Designing a nanobody against methylated-DNA--[protein]-cysteine S-methyltransferase

How can a binder hold a surface where charged and oily side chains lie side by side? That is the problem at this site on the DNA repair protein methylated-DNA--[protein]-cysteine S-methyltransferase, where a helix bearing lysines and glutamates adjoins a loop containing phenylalanine and proline. All structures and binding outcomes here are computed, not measured.

Target: MTEFQQLCYKTLKEKVPAGKVITYGGLAKLINHPNAYRAVGSAMNKNPFAPEVPCHRVVKSNGDLGKFAYDISLKVKRLEEESVLVENGKVVDFKKICI

Starting nanobody: QVQLQESGGGLVQAGGSLRLTCALSERTFFLYDMGWFRQPPGKEREFVASLESFENRTHYTDSVKGRFTISRDNAENTLYLQMNSLKTEDTAVYYCAATLGGSSTNPEEYDYWGQGTQVTVSS

The two are predicted to dock like this:
Amino acid sequence: MTEFQQLCYKTLKEKVPAGKVITYGGLAKLINHPNAYRAVGSAMNKNPFAPEVPCHRVVKSNGDLGKFAYDISLKVKRLEEESVLVENGKVVDFKKICI
Amino acid sequence: QVQLQESGGGLVQAGGSLRLTCALSERTFFLYDMGWFRQPPGKEREFVASLESFENRTHYTDSVKGRFTISRDNAENTLYLQMNSLKTEDTAVYYCAATLGGSSTNPEEYDYWGQGTQVTVSS
């Protein structure tokens, strides 16, 4: 596991609680690598610690769940267990719950 | 939920040694910054030692430097405090603490706490 991956996982777990979401770009910004959103996406795709490291809370910039290496229905299930509603592949009330 | 459990406390003569153990109930233990605090009889909880998650930085309060060693085993999800050359003033309830927000000497910076283990050093 690279230091970049570890930083992504630690920051995500610390800063994005249940009931909230963040974008790939938002997480990249939080870790002080604002242009690294693609690498953040790779780290989320490779995450072996789901759901304890909550990669299901990372979404696209408009609230779309996007493509995920893991099952998209599992991502929806985990979000809904945390009271984050999903309609038509998008997080409901995205602007209110996005960090 | 993250749960911490201390063990290894007890009664020991001055000059002796004890090793405290703290088990964290989460497989992502390696992400946490860890600390040991203690509460002597009739005093406020005070900082003993801290260990950062992936930078291997340790910090010790002056009174324990050279006598105490903080360490971790990520495979066992366990934090240790090796306490050598114990003095009667080391008598306290010892607490382990964890956070994702960076190690600190300030107990308010730690999000998770154990229940404590009693260490009593007799003369």

Residues are numbered sequentially along each chain, without an antibody numbering scheme. Each design makes one swap in the nanobody and is compared with the incumbent, the best design so far, which at first is the starting sequence. CDR1, CDR2 and CDR3 are the nanobody's binding loops.

Design 1. Phe30 in CDR1 rests against the target's Met1, Gln6 and Phe49. Does Phe30→Tyr do anything to binding?

Prediction: Yes, it weakens it. The variant has no reliable modelled pose. The added hydroxyl may be hard to accommodate among these largely nonpolar neighbours.

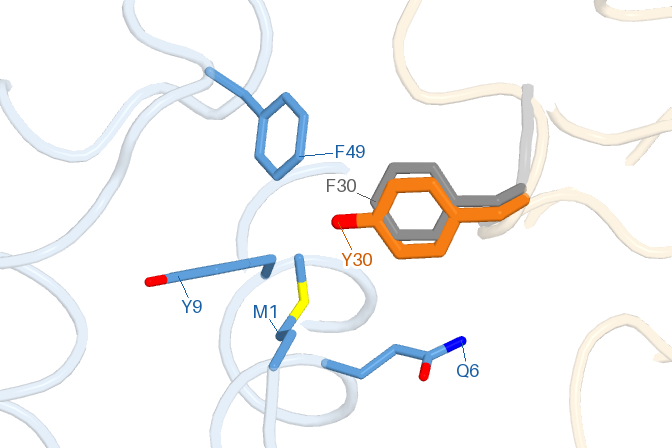
Phe30→Tyr laid onto the earlier pose near target Met1, Gln6, Tyr9 and Phe49, with the old side chain gray, the new one orange and target residues blue. Only one of the repeated predictions is pictured each time, with dashes for its possible hydrogen bonds; the description keeps to bonds found in a majority of the models.

Design 2. Ser53 in CDR2 forms a hydrogen bond to the target's Lys10. True or false: Ser53→Asp changes binding very little.

Prediction: False; binding deteriorates. No dependable pose emerges. An acid beside a lysine looks attractive, but the binder's Asp33 already pairs with Lys10, and another carboxylate may crowd it.

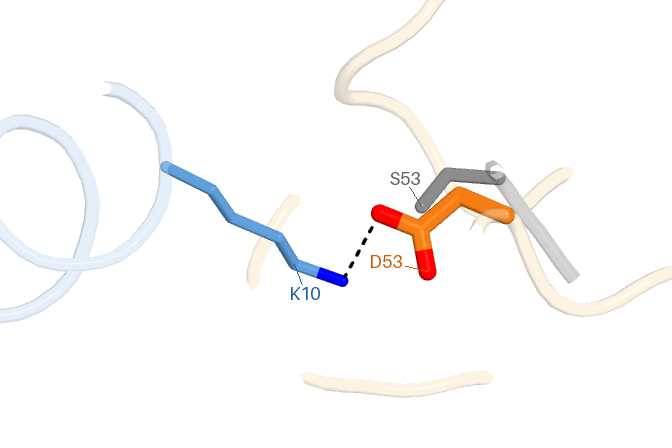
Ser53→Asp beside target Lys10.

Design 3. Arg27 in CDR1 hydrogen-bonds to the backbone of the target's Phe49 and Ala50, lies against Phe49 and Glu52, and forms a salt bridge with Glu52. Up, down or flat: binding after Arg27→Ser?

Prediction: Down. The variant cannot be placed with confidence. Serine lacks arginine's reach and charge, so it probably gives up the hold on this target loop.

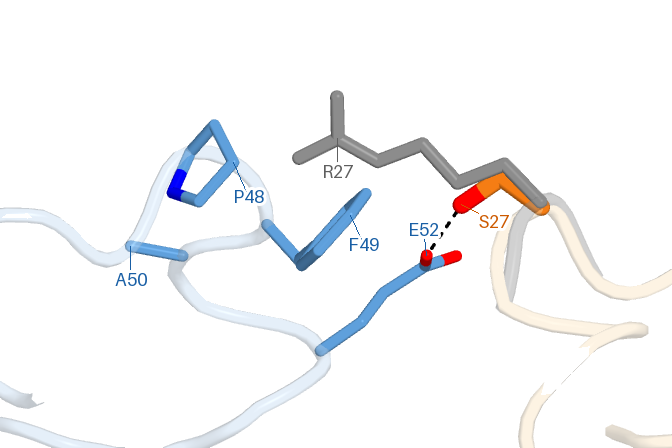
Arg27→Ser near target Pro48, Phe49, Ala50 and Glu52.

Design 4. Phe54 in CDR2 leans on the target's Gln6. Does Phe54→Ile affect binding at all?

Prediction: Yes, it strengthens it greatly, and this design becomes the incumbent. Ile54 nestles against the target's Glu3, Gln6 and Leu7. The binder's Leu31 also reaches Gln6, while Arg27 loses its packing against Glu52. A compact, branched hydrocarbon seems to fit this helix surface better than a flat ring.

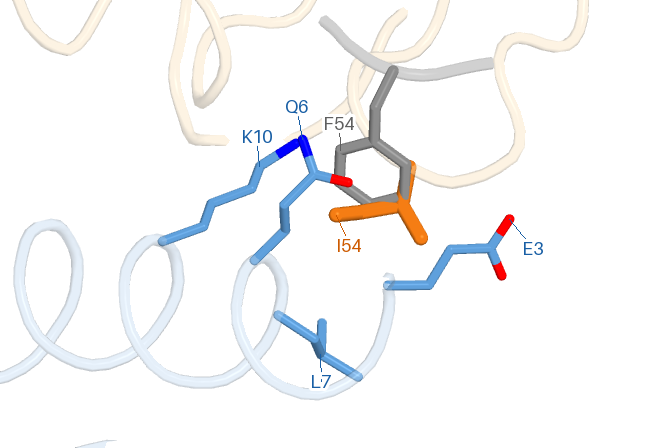
Phe54→Ile among target Glu3, Gln6, Leu7 and Lys10.

Design 5. Leu100 in CDR3 lies against the target's Lys13 and Glu14. True or false: compared with the incumbent, which now carries Ile54, Leu100→Ile changes binding very little.

Prediction: False; binding deteriorates sharply. The modelled placement becomes uncertain. Isoleucine is the same size as leucine but branches nearer the backbone, which may spoil the fit.

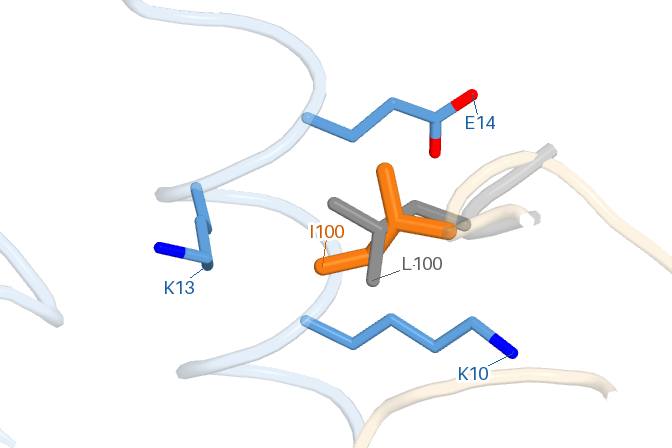
Leu100→Ile near target Lys10, Lys13 and Glu14.

Design 6. Leu31 in CDR1 sits against the target's Gln6, Tyr9 and Lys10. Up, down or flat: binding after Leu31→Gln?

Prediction: Far down. No convincing pose is found. Tyrosine's ring and lysine's carbon chain offer a greasy surface, where a polar amide would probably shed water without finding good partners.

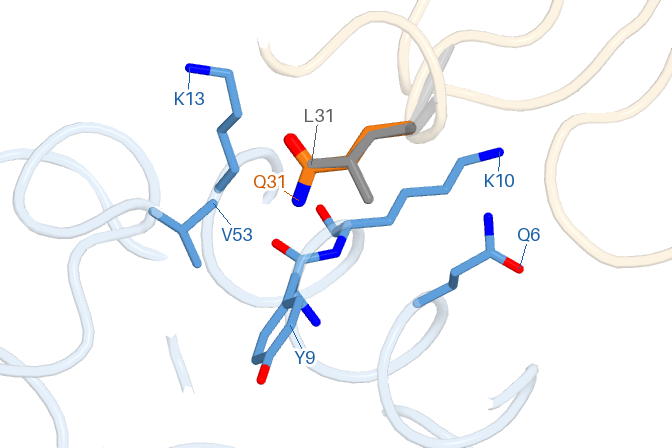
Leu31→Gln laid onto the earlier pose among target Gln6, Tyr9, Lys10, Lys13 and Val53.

Design 7. Glu55 in CDR2 sits close to the target's Glu3, which carries the same charge. Does Glu55→Lys do anything to binding?

Prediction: Yes, it strengthens it, and the new incumbent carries both Ile54 and Lys55. Lys55 forms a salt bridge with Glu3, and Ile54 now also touches the target's Lys10. Turning repulsion into attraction is the likely source of the gain.

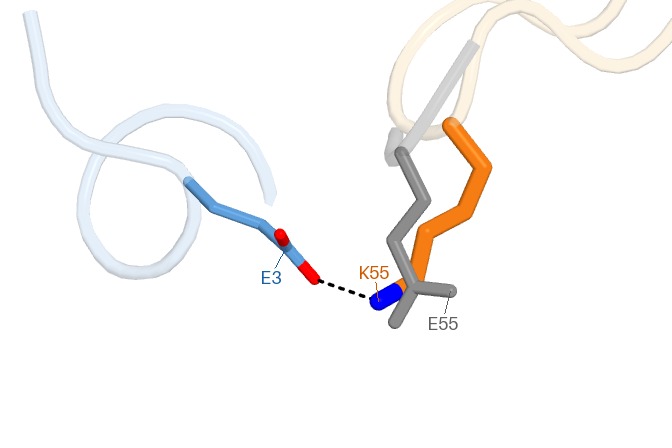
Glu55→Lys beside target Glu3.

Design 8. In this incumbent, Leu100 still rests on the target's Lys13 and Glu14. True or false: with Lys55 present, Leu100→Ile changes binding very little.

Prediction: False; binding deteriorates. Ile100 keeps both neighbours and adds packing and a backbone hydrogen bond to the target's Lys10. These contacts do not explain the loss, but leucine's shape is preferred in both backgrounds.

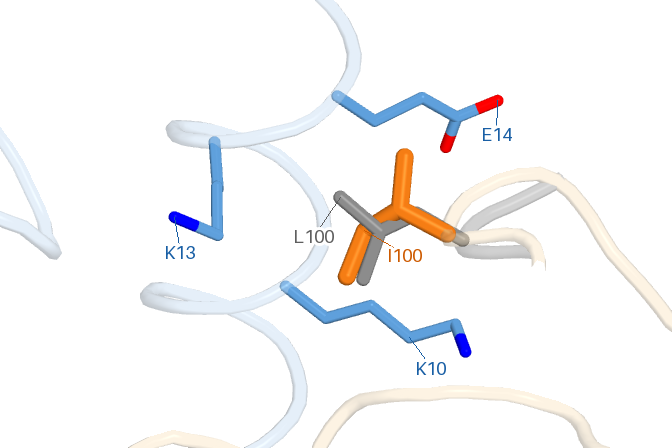
Leu100→Ile alongside target Lys10, Lys13 and Glu14.

Design 9. The hydroxyl of the binder's Ser53 hydrogen-bonds to the target's Lys10. Up, down or flat: binding after Ser53→Thr?

Prediction: Down. Thr53 touches Lys10 but loses the hydrogen bond. Elsewhere, the binder's Arg27 regains packing against Glu52 and Leu100 gains a backbone hydrogen bond to Lys10. The extra methyl group may turn the hydroxyl away from its partner.

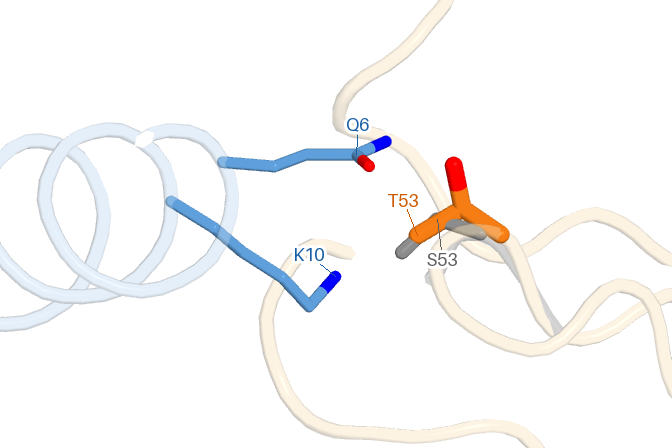
Ser53→Thr near target Gln6 and Lys10.

Design 10. Glu108 in CDR3 has no lasting contact with the target. Does Glu108→Asp affect binding at all?

Prediction: Not really, it's about neutral, and the incumbent stays. Asp108 makes no stable contact either. Shortening a side chain outside the interface while keeping its charge presumably changes little that the target encounters.

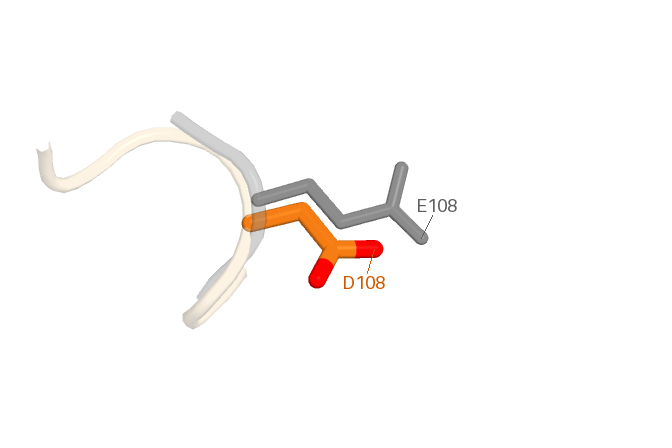
Glu108→Asp, with no target residue close enough to draw.

Design 11. Tyr32 in CDR1 lies against the target's Lys13. True or false: Tyr32→Arg changes binding very little.

Prediction: False; binding deteriorates greatly. The variant finds no trustworthy pose. An aromatic ring can shelter a lysine's carbon chain, whereas arginine brings a positive charge that probably repels it.

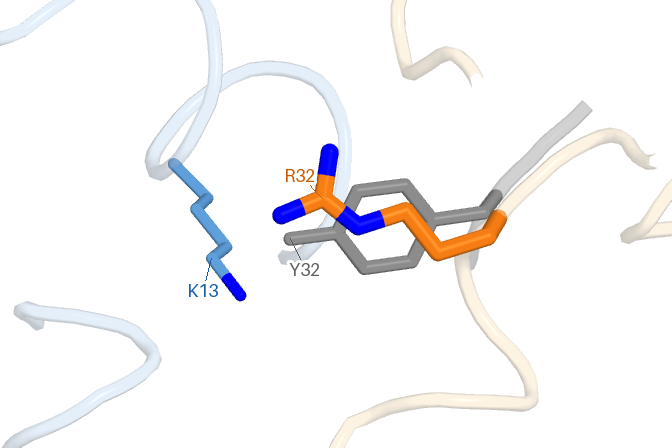
Tyr32→Arg beside target Lys13.

Design 12. The binder's Leu31 contacts the target's Gln6, Tyr9 and Lys10, with a backbone hydrogen bond to Lys10. Up, down or flat: binding after Leu31→Tyr?

Prediction: Far down. The complex cannot be modelled with confidence. Tyrosine may be too bulky here. Together with the glutamine result, this suggests a spot that selects for both modest size and nonpolar character.

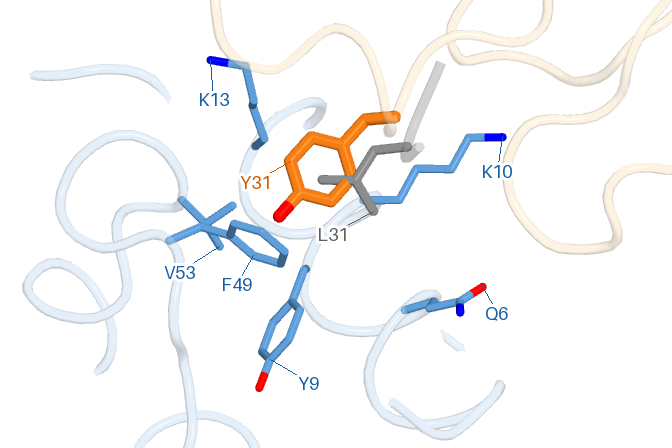
Leu31→Tyr among target Gln6, Tyr9, Lys10, Lys13, Phe49 and Val53.

Design 13. Glu26 in CDR1 forms a salt bridge with the target's Lys13. Does Glu26→Gln do anything to binding?

Prediction: Yes, it weakens it. Gln26 only grazes Lys13. Because glutamine has nearly the same shape as glutamate, the missing negative charge is the likely cause.

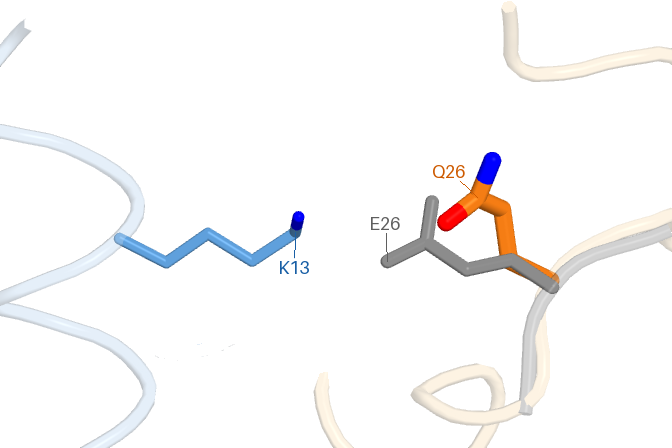
Glu26→Gln near target Lys13.

Design 14. The binder's Ser53 retains its hydrogen bond to the target's Lys10. True or false: with Ile54 and Lys55 in place, Ser53→Asp changes binding very little.

Prediction: False; binding deteriorates sharply. Asp53 touches Lys10 and forms a salt bridge with it, but the binder's Leu31 loses its backbone hydrogen bond to that lysine and Ile54 loses contact with it. The new pairing may disturb the arrangement around Lys10. As with threonine, something larger than serine seems to fit poorly.

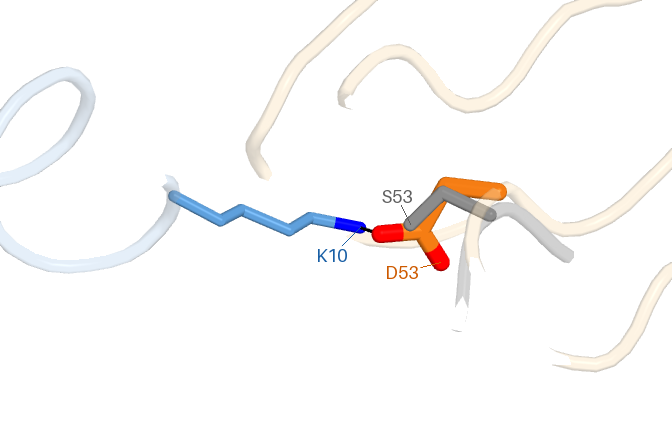
Ser53→Asp next to target Lys10.

Design 15. Glu109 in CDR3 makes no persistent contact with the target. Up, down or flat: binding after Glu109→Asp?

Prediction: Essentially flat, so the incumbent stays. Asp109 also has no regular partner on the target. Like position 108, this one appears to tolerate either acid.

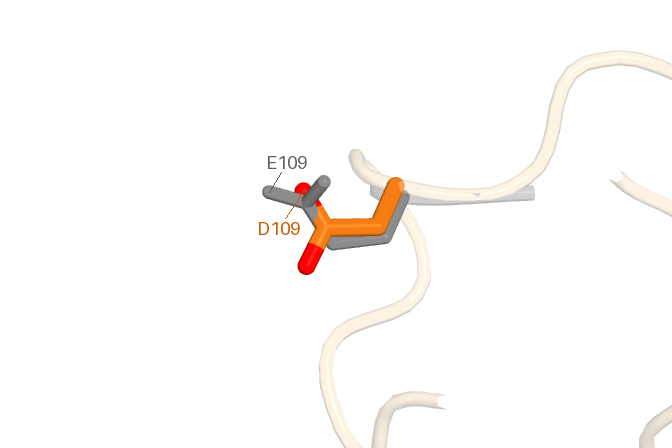
Glu109→Asp, with no target residue near enough to show.

Design 16. Asp33 in CDR1 forms a salt bridge with the target's Lys10. Does Asp33→Gly affect binding at all?

Prediction: Yes, it weakens it greatly. Gly33 has no lasting target contact. The binder's Leu31 loses its backbone hydrogen bond to Lys10, while Leu100 gains one. Removing the lysine's charge partner probably does the damage, though glycine may also loosen the loop.

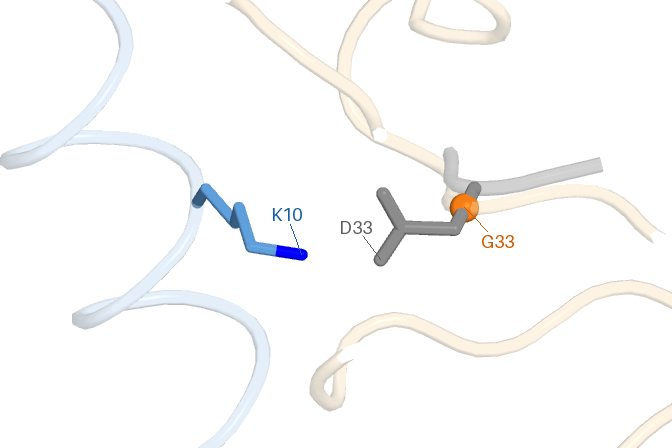
Asp33→Gly near target Lys10.

Design 17. The ring of the binder's Phe30 sits against the target's Met1, Gln6 and Phe49. True or false: Phe30→Asn changes binding very little.

Prediction: False; binding deteriorates. Asn30 makes a backbone hydrogen bond to Gln6, and the binder's Leu100 gains one to Lys10, but the ring's packing is gone. Since tyrosine also fares worse, this patch appears to prefer a wholly nonpolar side chain.

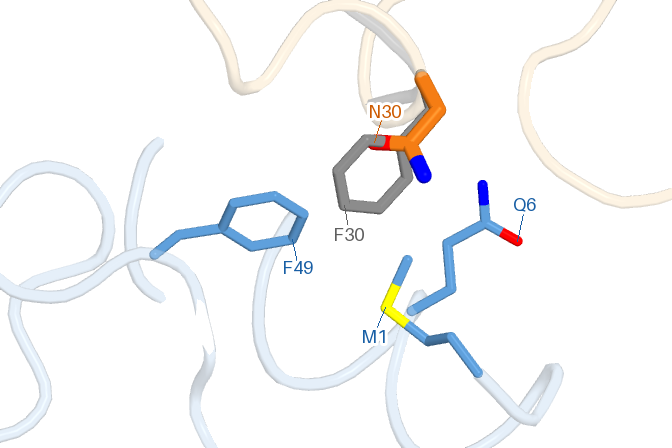
Phe30→Asn near target Met1, Gln6 and Phe49.

Design 18. The binder's Ile54 nestles against the target's Glu3, Gln6, Leu7 and Lys10. Up, down or flat: binding after Ile54→Asn?

Prediction: Far down. No reliable pose results. Asparagine is compact but polar, which suggests that isoleucine's advantage over phenylalanine depends on remaining oily as well as changing shape.

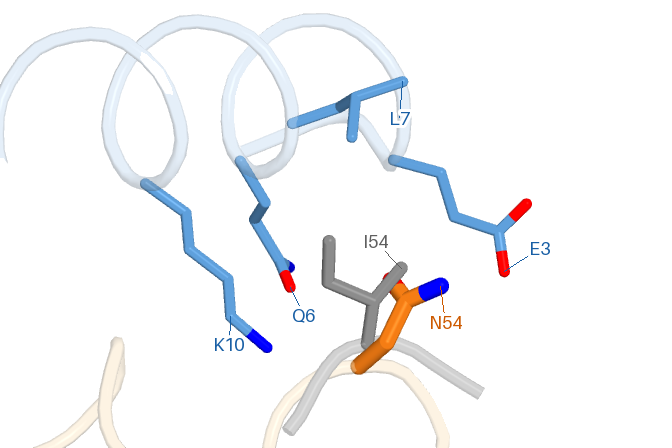
Ile54→Asn among target Glu3, Gln6, Leu7 and Lys10.

The best design overall is design 7, which carries Phe54→Ile and Glu55→Lys. It is predicted to bind far better than the starting nanobody, although confidence in its modelled interface is only moderate.

Final nanobody: QVQLQESGGGLVQAGGSLRLTCALSERTFFLYDMGWFRQPPGKEREFVASLESIKNRTHYTDSVKGRFTISRDNAENTLYLQMNSLKTEDTAVYYCAATLGGSSTNPEEYDYWGQGTQVTVSS

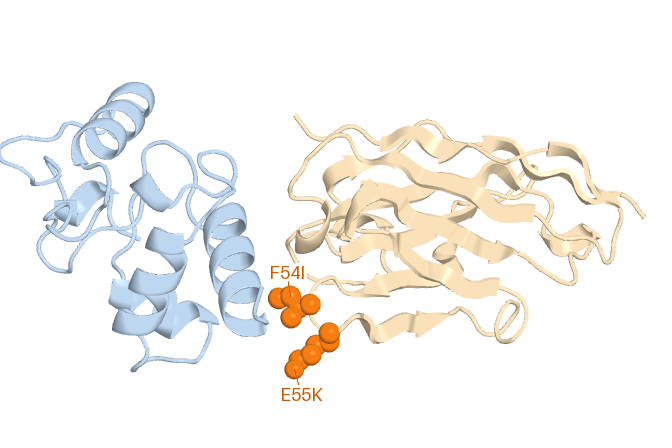
The whole final complex, with the target pale blue, the nanobody pale orange and the changed side chains Ile54 and Lys55 as orange spheres.

What does this target want from a binder? The predictions favor closely fitting nonpolar side chains along its helix: Phe30 against the target's Met1, Gln6 and Phe49, Leu31 against Gln6, Tyr9 and Lys10, Ile54 against the stretch from Glu3 to Lys10, and Leu100 against Lys13 and Glu14. The binder's Tyr32 adds an aromatic cover for Lys13.

They also favor well-placed opposite charges. The binder's Glu26 pairs with Lys13, Asp33 with Lys10, and Lys55 with Glu3, while Arg27 pairs with Glu52 and holds the target's backbone from Pro48 to Ala50. Position 53 does best with serine's small hydroxyl reaching Lys10. Positions 108 and 109 accept either acid.

The predictions argue against polar groups at binder positions 30, 31 and 54, bulky rings at 31 and 54, isoleucine at 100, and like charges facing the target's Glu3 or Lys13. They also discourage adding an acid at 53, where a new salt bridge comes at the expense of neighbouring contacts.